# Designing a nanobody against a Halobacteriales phosphoesterase

One aspartate stands out on this phosphoesterase from unclassified Halobacteriales: it sits in a loop, surrounded by the starting nanobody's CDR3. All structures and binding outcomes here are computed, not measured.

Target sequence: MVRIAVFGDTHVPSRADTIPEWVREEVSRADHAIHTGDFDSPEAFEAVQDFAEGDLTAVRGNMDPDLGLPDVEVLDIEGTKLVLTHGTGDLASYERRVTDIAREEGGEEATAIAGHTHQATDTTVEGTRLLNPGSATGADPAPTATMFVLAIEDGTIEVSRHEE

Starting nanobody: QVQLVESGGGLAQAGGSLRLSCAASGRIFSTDGMAWFRQPPGKEREFVAAGRWGSGSTYYADSVKGRFTISRDNAKNTVYLQMNSLKPEDTAVYYCAARGLPFSARIERYEYWGQGTQVTVSS

This is the structural model for those sequences.
């Protein structure tokens, strides 16, 4: 069983002063961490890299400066494909765009992991699972601070939602 | 089973450059994690840089940021460590490591290791 911490839309310092301690604790317990983008500053990105002890995969969000991050990232966890993209763009097409990227990059069985909306979401769009951890700092318009912890075993992804 | 072979070590002058290579054989995926570690004389092995076998995110120890860069050649299944602005403190045996999960800076997370290549930087 592999544990993956999934968080994003942290917006430090523009919308939150710091990442909550409980989020940092969940990241330290995980085998790896995923940040869905929108760190907002190089200092915030470096801070996340540090408390994740380098166990971090991240994608570029629309509010990020040039941090050297890719727009799309693909992970293979014991045969389970995860396709990461922030989901930048028009909200009306968000689910279609993100799940289309996941199928294109990771195949029909891939799971999309995205951010942007600040809304914690676990849904299926035309047969493709879409996970969005919301905002780990509760950055507006998020109603609360949230993150996901994934338990991946034998091709199954079990999602635990954590919130403030 | 994965085998890793480092090469490109040797002698350099302070301020110079070297490029290390880590060639993988066996089954390794573009999403698999890799890292460079080094063992200075008389010290424990320490983290240098991490990334994936495919293109993507990288992470560097503070002591090498801005001086060392990971790159890769997918066709040769090889990753590189470009080491610029070398210092005597960079003298170490450099090791390439790999794992079947996303990369990590934590040495205990790595399953596969190369034999190491010596880098010596003179003042």
């Amino acid at each position: 069983m592999v544990r993956i911490a999934v968080f994003g839309d942290t917006h430090v310092p523009s919308r939150a002063d710091t990442i909550p301690e409980w989020v940092r604790e969940e990241v330290s317990r995980a085998d790896h961490a995923i940040h869905t983008g929108d760190f907002d500053s190089p200092e915030a990105f470096e801070a996340v890299q540090d408390f994740a002890e380098g166990d971090l995969t991240a994608v570029r969000g629309n509010m990020d400066p040039d941090l050297g991050l890719p727009d799309v990232e693909v992970l293979d966890i014991e045969g389970t494909k995860l396709v990461l993209t922030h989901g930048t763009g028009d909200l009306a097409s968000y689910e279609r765009r993100v799940t289309d990227i996941a199928r294109e990059e990771g195949g029909e069985e891939a799971t999309a992991i995205a951010g942007h909306t600040h809304q914690a979401t676990d849904t299926t769009v035309e047969g493709t699972r879409l996970l969005n951890p919301g905002s780990a700092t509760g950055a507006d318009p998020a109603p609360t601070a949230t993150m996901f912890v994934l338990a991946i075993e034998d091709g199954t992804i079990e999602v635990s939602r954590h919130e403030e | 089973q994965v085998q890793l072979v480092e090469s490109g070590g040797g002698l350099a002058q302070a301020g110079g450059s070297l490029r290390l290579s880590c060639a993988a054989s066996g089954r390794i995926f573009s999403t698999d994690g890799m890292a460079w570690f080094r063992q200075p004389p008389g010290k424990e092995r320490e983290f240098v840089a991490a990334g994936r076998w495919g293109s993507g995110s990288t992470y560097y120890a503070d002591s090498v940021k801005g001086r060392f860069t990971i790159s890769r050649d997918n066709a040769k299944n090889t990753v590189y460590l470009q080491m610029n602005s070398l210092k005597p403190e960079d003298t170490a045996v450099y090791y390439c490591a790999a794992r079947g999960l996303p990369f990590s800076a934590r040495i205990e997370r790595y399953e596969y290791w190369g034999q190491g290549t010596q880098v010596t930087v003179s003042s």

Numbering runs sequentially along each chain, without an antibody scheme. The aspartate is target Asp55, met by the binder's Ser104, Arg106 and Arg109. Nearby, binder Leu101 and Pro102 rest on strands bearing target Val2, His32, Leu75 and Ile77. In CDR2, Arg52 pairs with target Glu73, while Thr58 and Tyr59 meet the helix carrying target Gln49 and Asp50.

Mutations are always in the binder, and each design is compared with the baseline, the best design so far.

## CDR3 along the target's loops and strands

Q: Assume R109K is introduced. Is binding predicted to drop?

A: No, it is predicted to stay level, and the baseline stands. Arg109 forms a salt bridge with target Asp55 and hydrogen-bonds to the backbone of target Asp31, whereas lysine only grazes Asp31. The contacts do not explain why this loss costs so little.

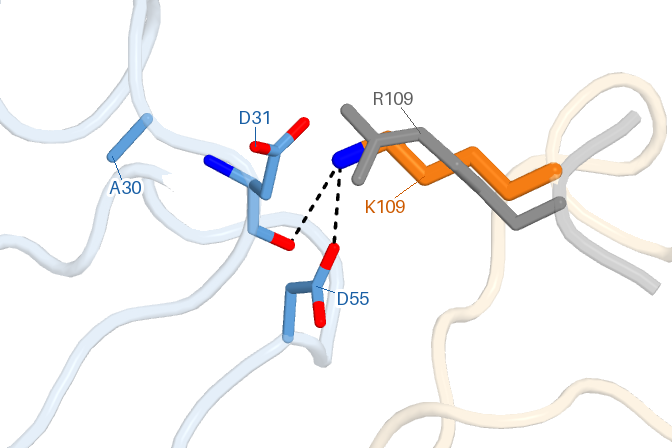
R109K beside target Ala30, Asp31 and Asp55, with the old side chain gray, the new one orange and target residues blue. Only one of the repeated predictions is pictured each time, with dashes for its possible hydrogen bonds; the text counts only contacts that most of the models share.

Q: Should R99F, P102L and R106K together be considered a downgrade?

A: Yes, a predicted downgrade. In the baseline, Arg99 brushes target Asp31, Pro102 lies against target His32, Leu75 and Ile77, and Arg106 pairs with target Glu53 and Asp55. The variant cannot be placed reliably, so its contacts and the mutation responsible are unknown.

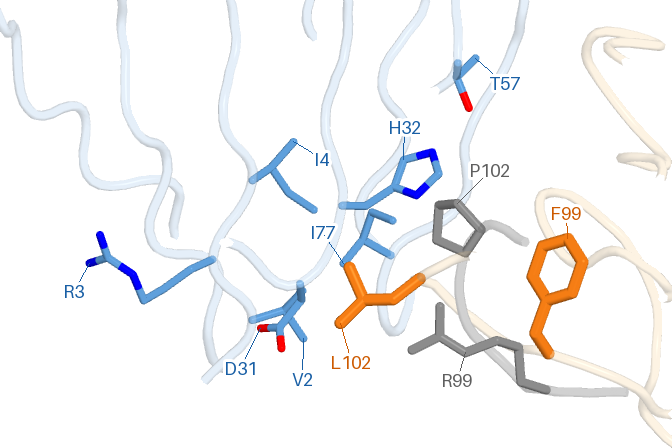
P102L and R99F laid onto the baseline's pose, near target Asp31, His32 and Ile77.

## Along the CDR2 loop

Q: Does S57N weaken the modelled interaction?

A: No, the modelled interaction tightens greatly, and this becomes the baseline. Ser57 only skims target Leu56, Leu69 and Pro70. Asparagine settles against target Thr57 and hydrogen-bonds to the Ala58 backbone and to Glu73. Its longer amide probably reaches partners that serine cannot, outweighing the loss of binder Leu101's contact with target Ile77.

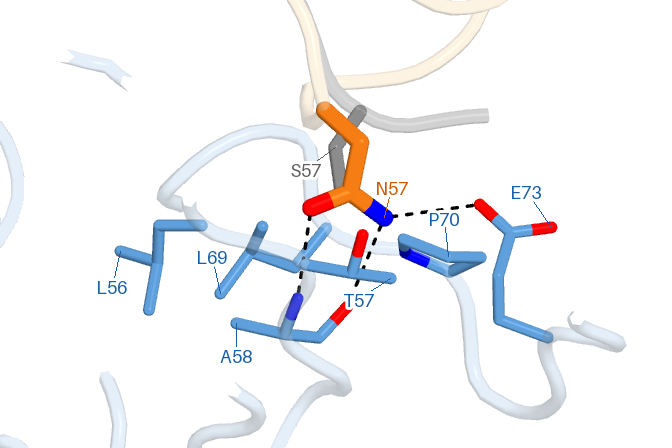
S57N among target Thr57, Ala58, Pro70 and Glu73.

Q: Would you expect G54N to help the binder engage the target?

A: No, predicted engagement seems unaffected, so the mutation is not kept. Neither glycine nor asparagine at this CDR2 position makes lasting contact with the target.

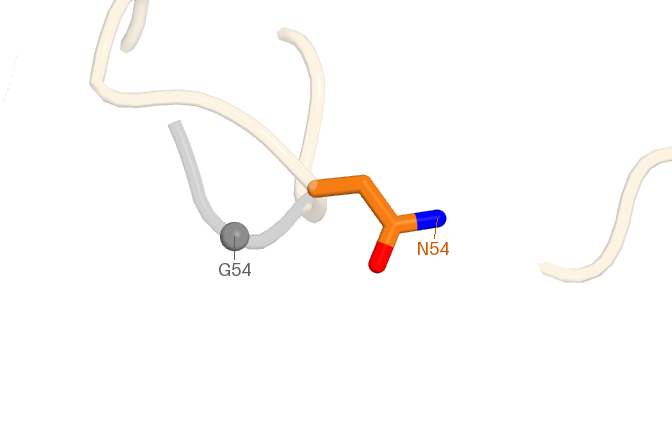
G54N, with no target residue close enough to draw.

## Around the target's His32

Q: Would T31N, S55N and F103N together hurt the binder's grip?

A: No, they are predicted to improve it, and all carry forward. Phe103 only brushes the target, whereas Asn103 hydrogen-bonds to the backbone of target Gly54 and Leu56 and, through its own backbone, to His32. In CDR1, Asn31 reaches target Leu75 and the Asp76 backbone, where threonine had no stable contact. Position 55 gives up its faint contacts.

Elsewhere, binder Arg99 gains a salt bridge with target Asp55, while Asn57 loses its bond to target Glu73. Amides plausibly suit the exposed backbone here, but no single mutation can take the credit.

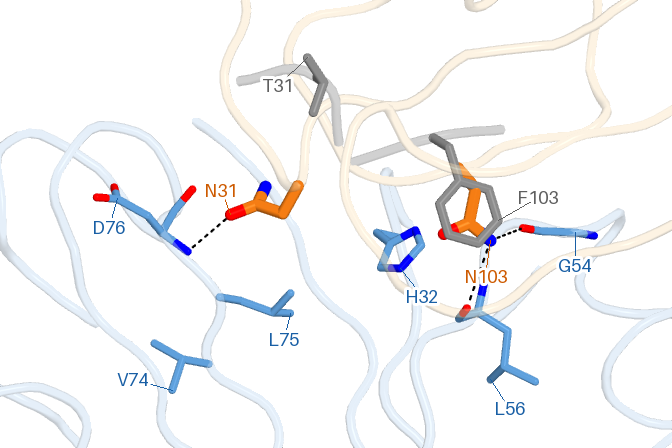
F103N and T31N near target His32, Gly54, Leu56, Leu75 and Asp76.

Q: Assume N103K and R106K are introduced. Is binding predicted to drop?

A: Yes, it is predicted to drop sharply. Lys103 keeps the bonds to target His32 and Leu56 but loses Gly54. Lys106 still pairs with target Glu53 and Asp55 but loses arginine's bond to the Ser28 backbone, and binder Arg99 releases Asp55. Positive charge alone may not replace the hydrogen-bond geometry of an amide or guanidinium group.

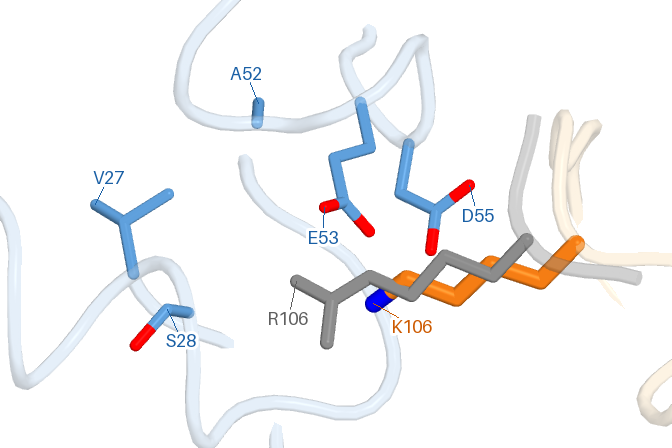
R106K beside target Ser28, Glu53 and Asp55.

Q: Should F29D, G54N and L101I together be considered a downgrade?

A: No, they are a predicted upgrade and form the new baseline. Binder positions 29 and 54 have no lasting contacts before or after. Leu101 touches target Val2 and Ile77, while Ile101 touches Val2 and Asp31. CDR2 also gains contacts with target Pro70, Glu73 and Val74, though Asn31 and Asn103 each lose some hold. G54N was neutral alone earlier, which points tentatively to the other mutations.

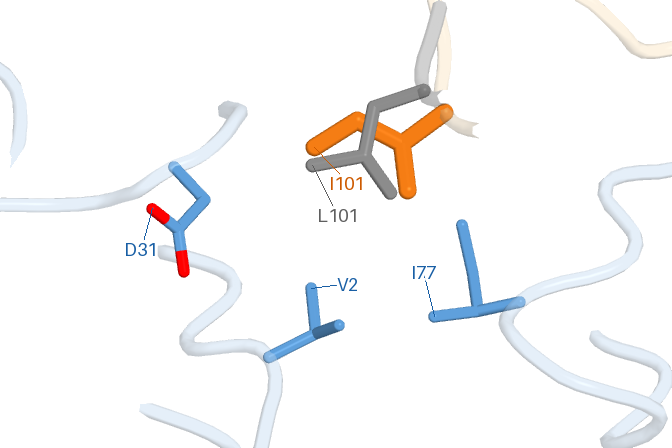
L101I near target Val2, Asp31 and Ile77.

## The target's helix and acidic patch

Q: Do T58I, Y59V and S104R together weaken the modelled interaction?

A: Yes, they weaken it severely, and no trustworthy binding position emerges. In the baseline, Thr58's backbone bonds to target Gln49, Tyr59 spans target Gln49, Asp50, Glu53 and Gly54 while bonding to Asp50, and Ser104 bonds to target Asp55. Valine lacks tyrosine's ring and hydroxyl, and arginine may crowd serine's place, but either cause is conjecture.

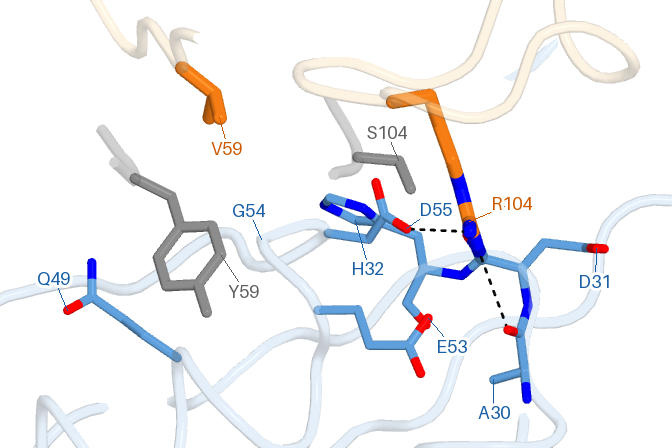
S104R and Y59V near target Gln49, Glu53, Gly54 and Asp55.

Q: Would you expect N55K, R106K and R109S to help engagement?

A: No, they are predicted to hinder it greatly. Lys55 trades asparagine's contact with target Pro70 for a salt bridge to Glu73. However, Lys106 loses target Glu53, and Ser109 gives up arginine's hold on target Ala30, Asp31 and Asp55. Binder Gly56 also loses its backbone bond to target Gly68. The new charge pairing apparently cannot offset these losses.

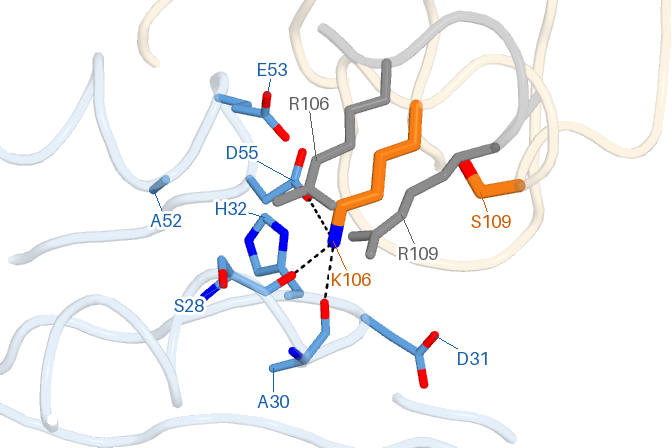
R106K and R109S near target Ala30, Asp31, Glu53 and Asp55.

## The target's Glu73 strand and adjoining loop

Q: Would W53H and P102D together hurt the binder's grip?

A: No, they are predicted to improve it, and both join the baseline. His53 retains tryptophan's hydrogen bond to target Glu73, with less packing. Asp102 keeps proline's contacts with target His32 and Leu75, loses Ile77 and adds a hydrogen bond to target Thr57. That bond may help outweigh the like charge of nearby Glu73, although neither mutation is tested alone.

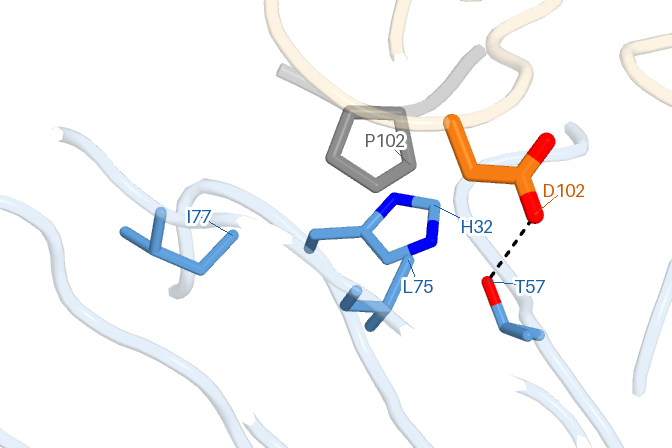
P102D among target His32, Thr57, Leu75 and Ile77.

Q: Assume G56N is introduced. Is binding predicted to drop?

A: Yes, it is predicted to drop steeply. Gly56 bonds backbone to backbone with target Gly68, which asparagine merely grazes. The binder's neighbors suffer too: Asn55 leaves target Pro70, and Asn57 loses its packing on target Thr57 and its bond to Ala58. Glycine probably allows a close approach or backbone shape that a side chain prevents.

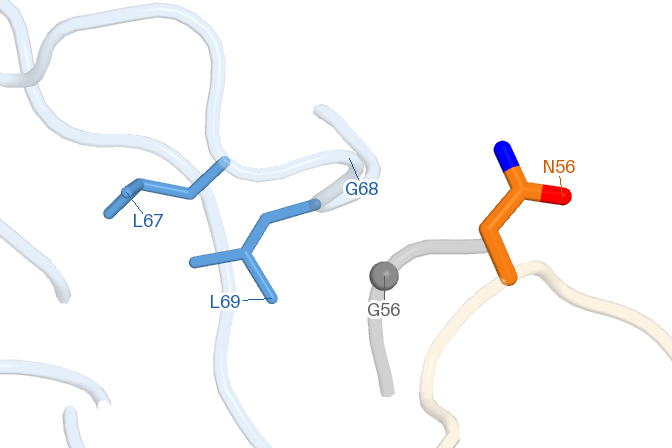
G56N beside target Leu67, Gly68 and Leu69.

Q: Should N31R, R52K and I101Q together be considered a downgrade?

A: Yes, a large predicted downgrade. Arg31 loses asparagine's contact with target Asp76 and approaches the like-charged target Lys81. Lys52 preserves arginine's links to target Glu73 and Val74. Gln101 leaves isoleucine's seat on target His32 and Ile77 for Asp76, and binder Asp102 loses its bond to target Thr57. Repulsion and lost hydrophobic packing are both plausible causes.

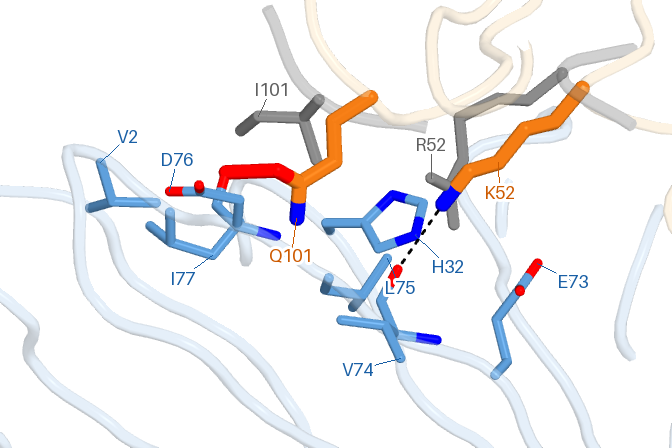
I101Q and R52K near target His32, Glu73, Val74, Asp76 and Ile77.

## Position 103 and the surrounding loops

Q: Do N31T, I101L and N103Q together weaken the modelled interaction?

A: Yes, they weaken it. Thr31 loses asparagine's contact with target Asp76, and Leu101 keeps target His32 but exchanges Ile77 for Val2 and Asp31. Gln103 bonds to the target Leu56 backbone in place of the bond to His32. Even conservative swaps seem to shift the fit.

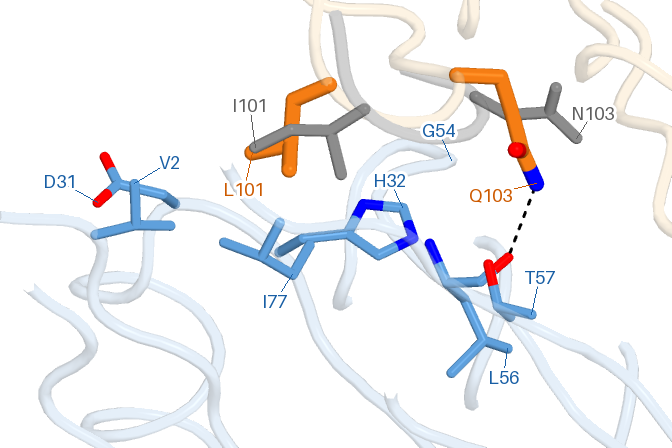
I101L and N103Q near target Val2, Asp31, His32, Leu56 and Ile77.

Q: Would you expect T58H, N103R and R106F to help engagement?

A: No, they are predicted to hinder it badly, leaving the binding position unresolved. In the baseline, the backbones of Thr58 and Asn103 bond to target Gln49 and His32, respectively. Phenylalanine cannot reproduce Arg106's salt bridge with target Asp55, though the blame cannot be divided.

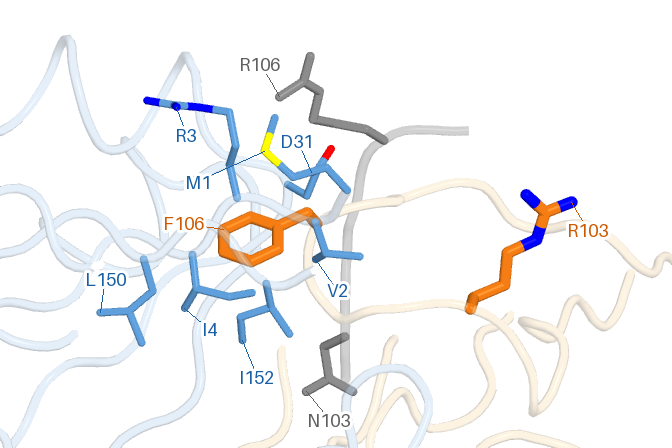
R106F and N103R laid onto the baseline's pose, near target Val2, Arg3, Ile4 and Asp31.

Q: Would G56L, N57I and N103L together hurt the binder's grip?

A: Yes, they are predicted to weaken it greatly, and the variant has no dependable placement. The original residues bond to target Gly68, Ala58 and His32, respectively. Leucine adds bulk where asparagine already fared poorly at position 56, and isoleucine lacks Asn57's amide, so hydrophobic replacements probably suit this stretch poorly.

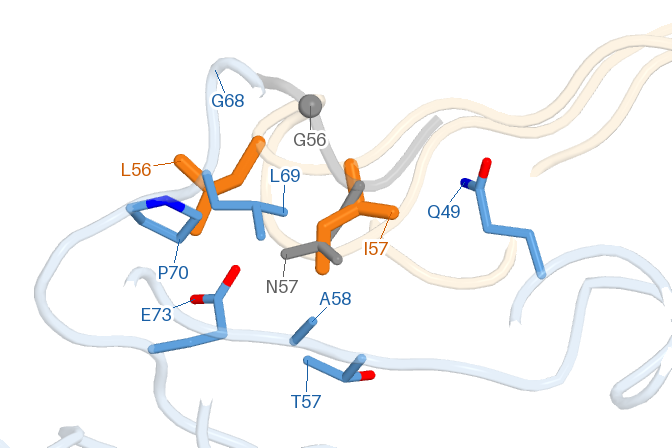
N57I and G56L laid onto the baseline's pose, near target Thr57, Ala58, Gly68 and Pro70.

Q: Assume N55Y, N103L and R109K are introduced. Is binding predicted to drop?

A: Yes, it is predicted to drop sharply. Tyr55 rests on target Glu73 instead of Pro70. Leu103 loses the bond to target His32 and makes only glancing contact. Lys109 retains target Asp31 and Asp55 but loses Ala30. R109K was neutral in the starting design, so the other mutations are likelier causes, though the background has changed.

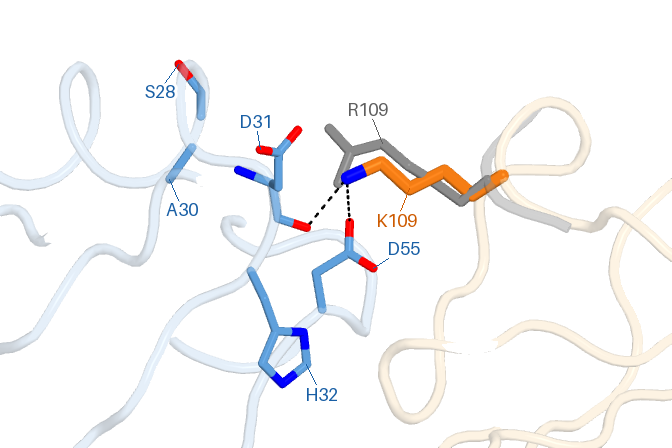
R109K near target Ala30, Asp31, His32 and Asp55.

## What this target asks of a binder

The best design carries F29D, T31N, W53H, G54N, S55N, S57N, L101I, P102D and F103N. It is predicted to bind far better than the start, with a confidently modelled interface.

Final nanobody: QVQLVESGGGLAQAGGSLRLSCAASGRIDSNDGMAWFRQPPGKEREFVAAGRHNNGNTYYADSVKGRFTISRDNAKNTVYLQMNSLKPEDTAVYYCAARGIDNSARIERYEYWGQGTQVTVSS

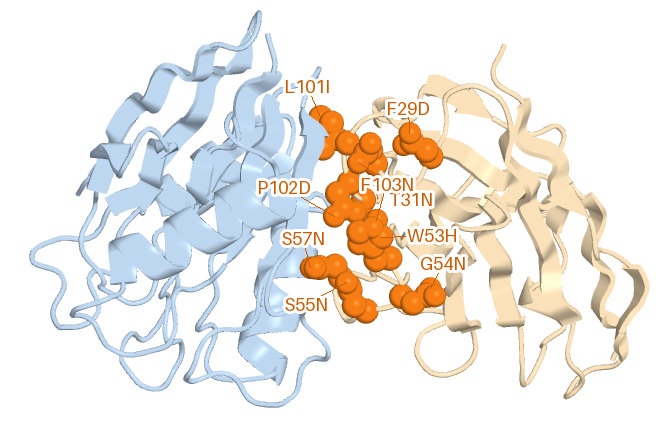
The final complex, with the target pale blue, the binder pale orange and side chains that differ from the start as orange spheres.

The clearest preferences in these predictions come from single mutations in CDR2: glycine at binder position 56, against target Gly68, and asparagine at 57, reaching the target Ala58 backbone.

The remaining evidence comes mostly from combinations. Around target Asp55, the predictions favor arginines at binder positions 99, 106 and 109 and a small hydroxyl at 104, although lysine at 109 is tolerated in the starting design. They favor asparagine at 31 and 103, hydrophobic isoleucine at 101, and aspartate at 102 bonding to target Thr57. Binder Arg52 and His53 hold target Glu73, while Tyr59 covers the helix at target Asp50.

The predictions argue against adding a side chain at binder position 56. More tentatively, they disfavor replacing Arg106, Asn103 or Tyr59, putting positive charge at 31 near target Lys81, and swapping the interface's amides for hydrophobic groups.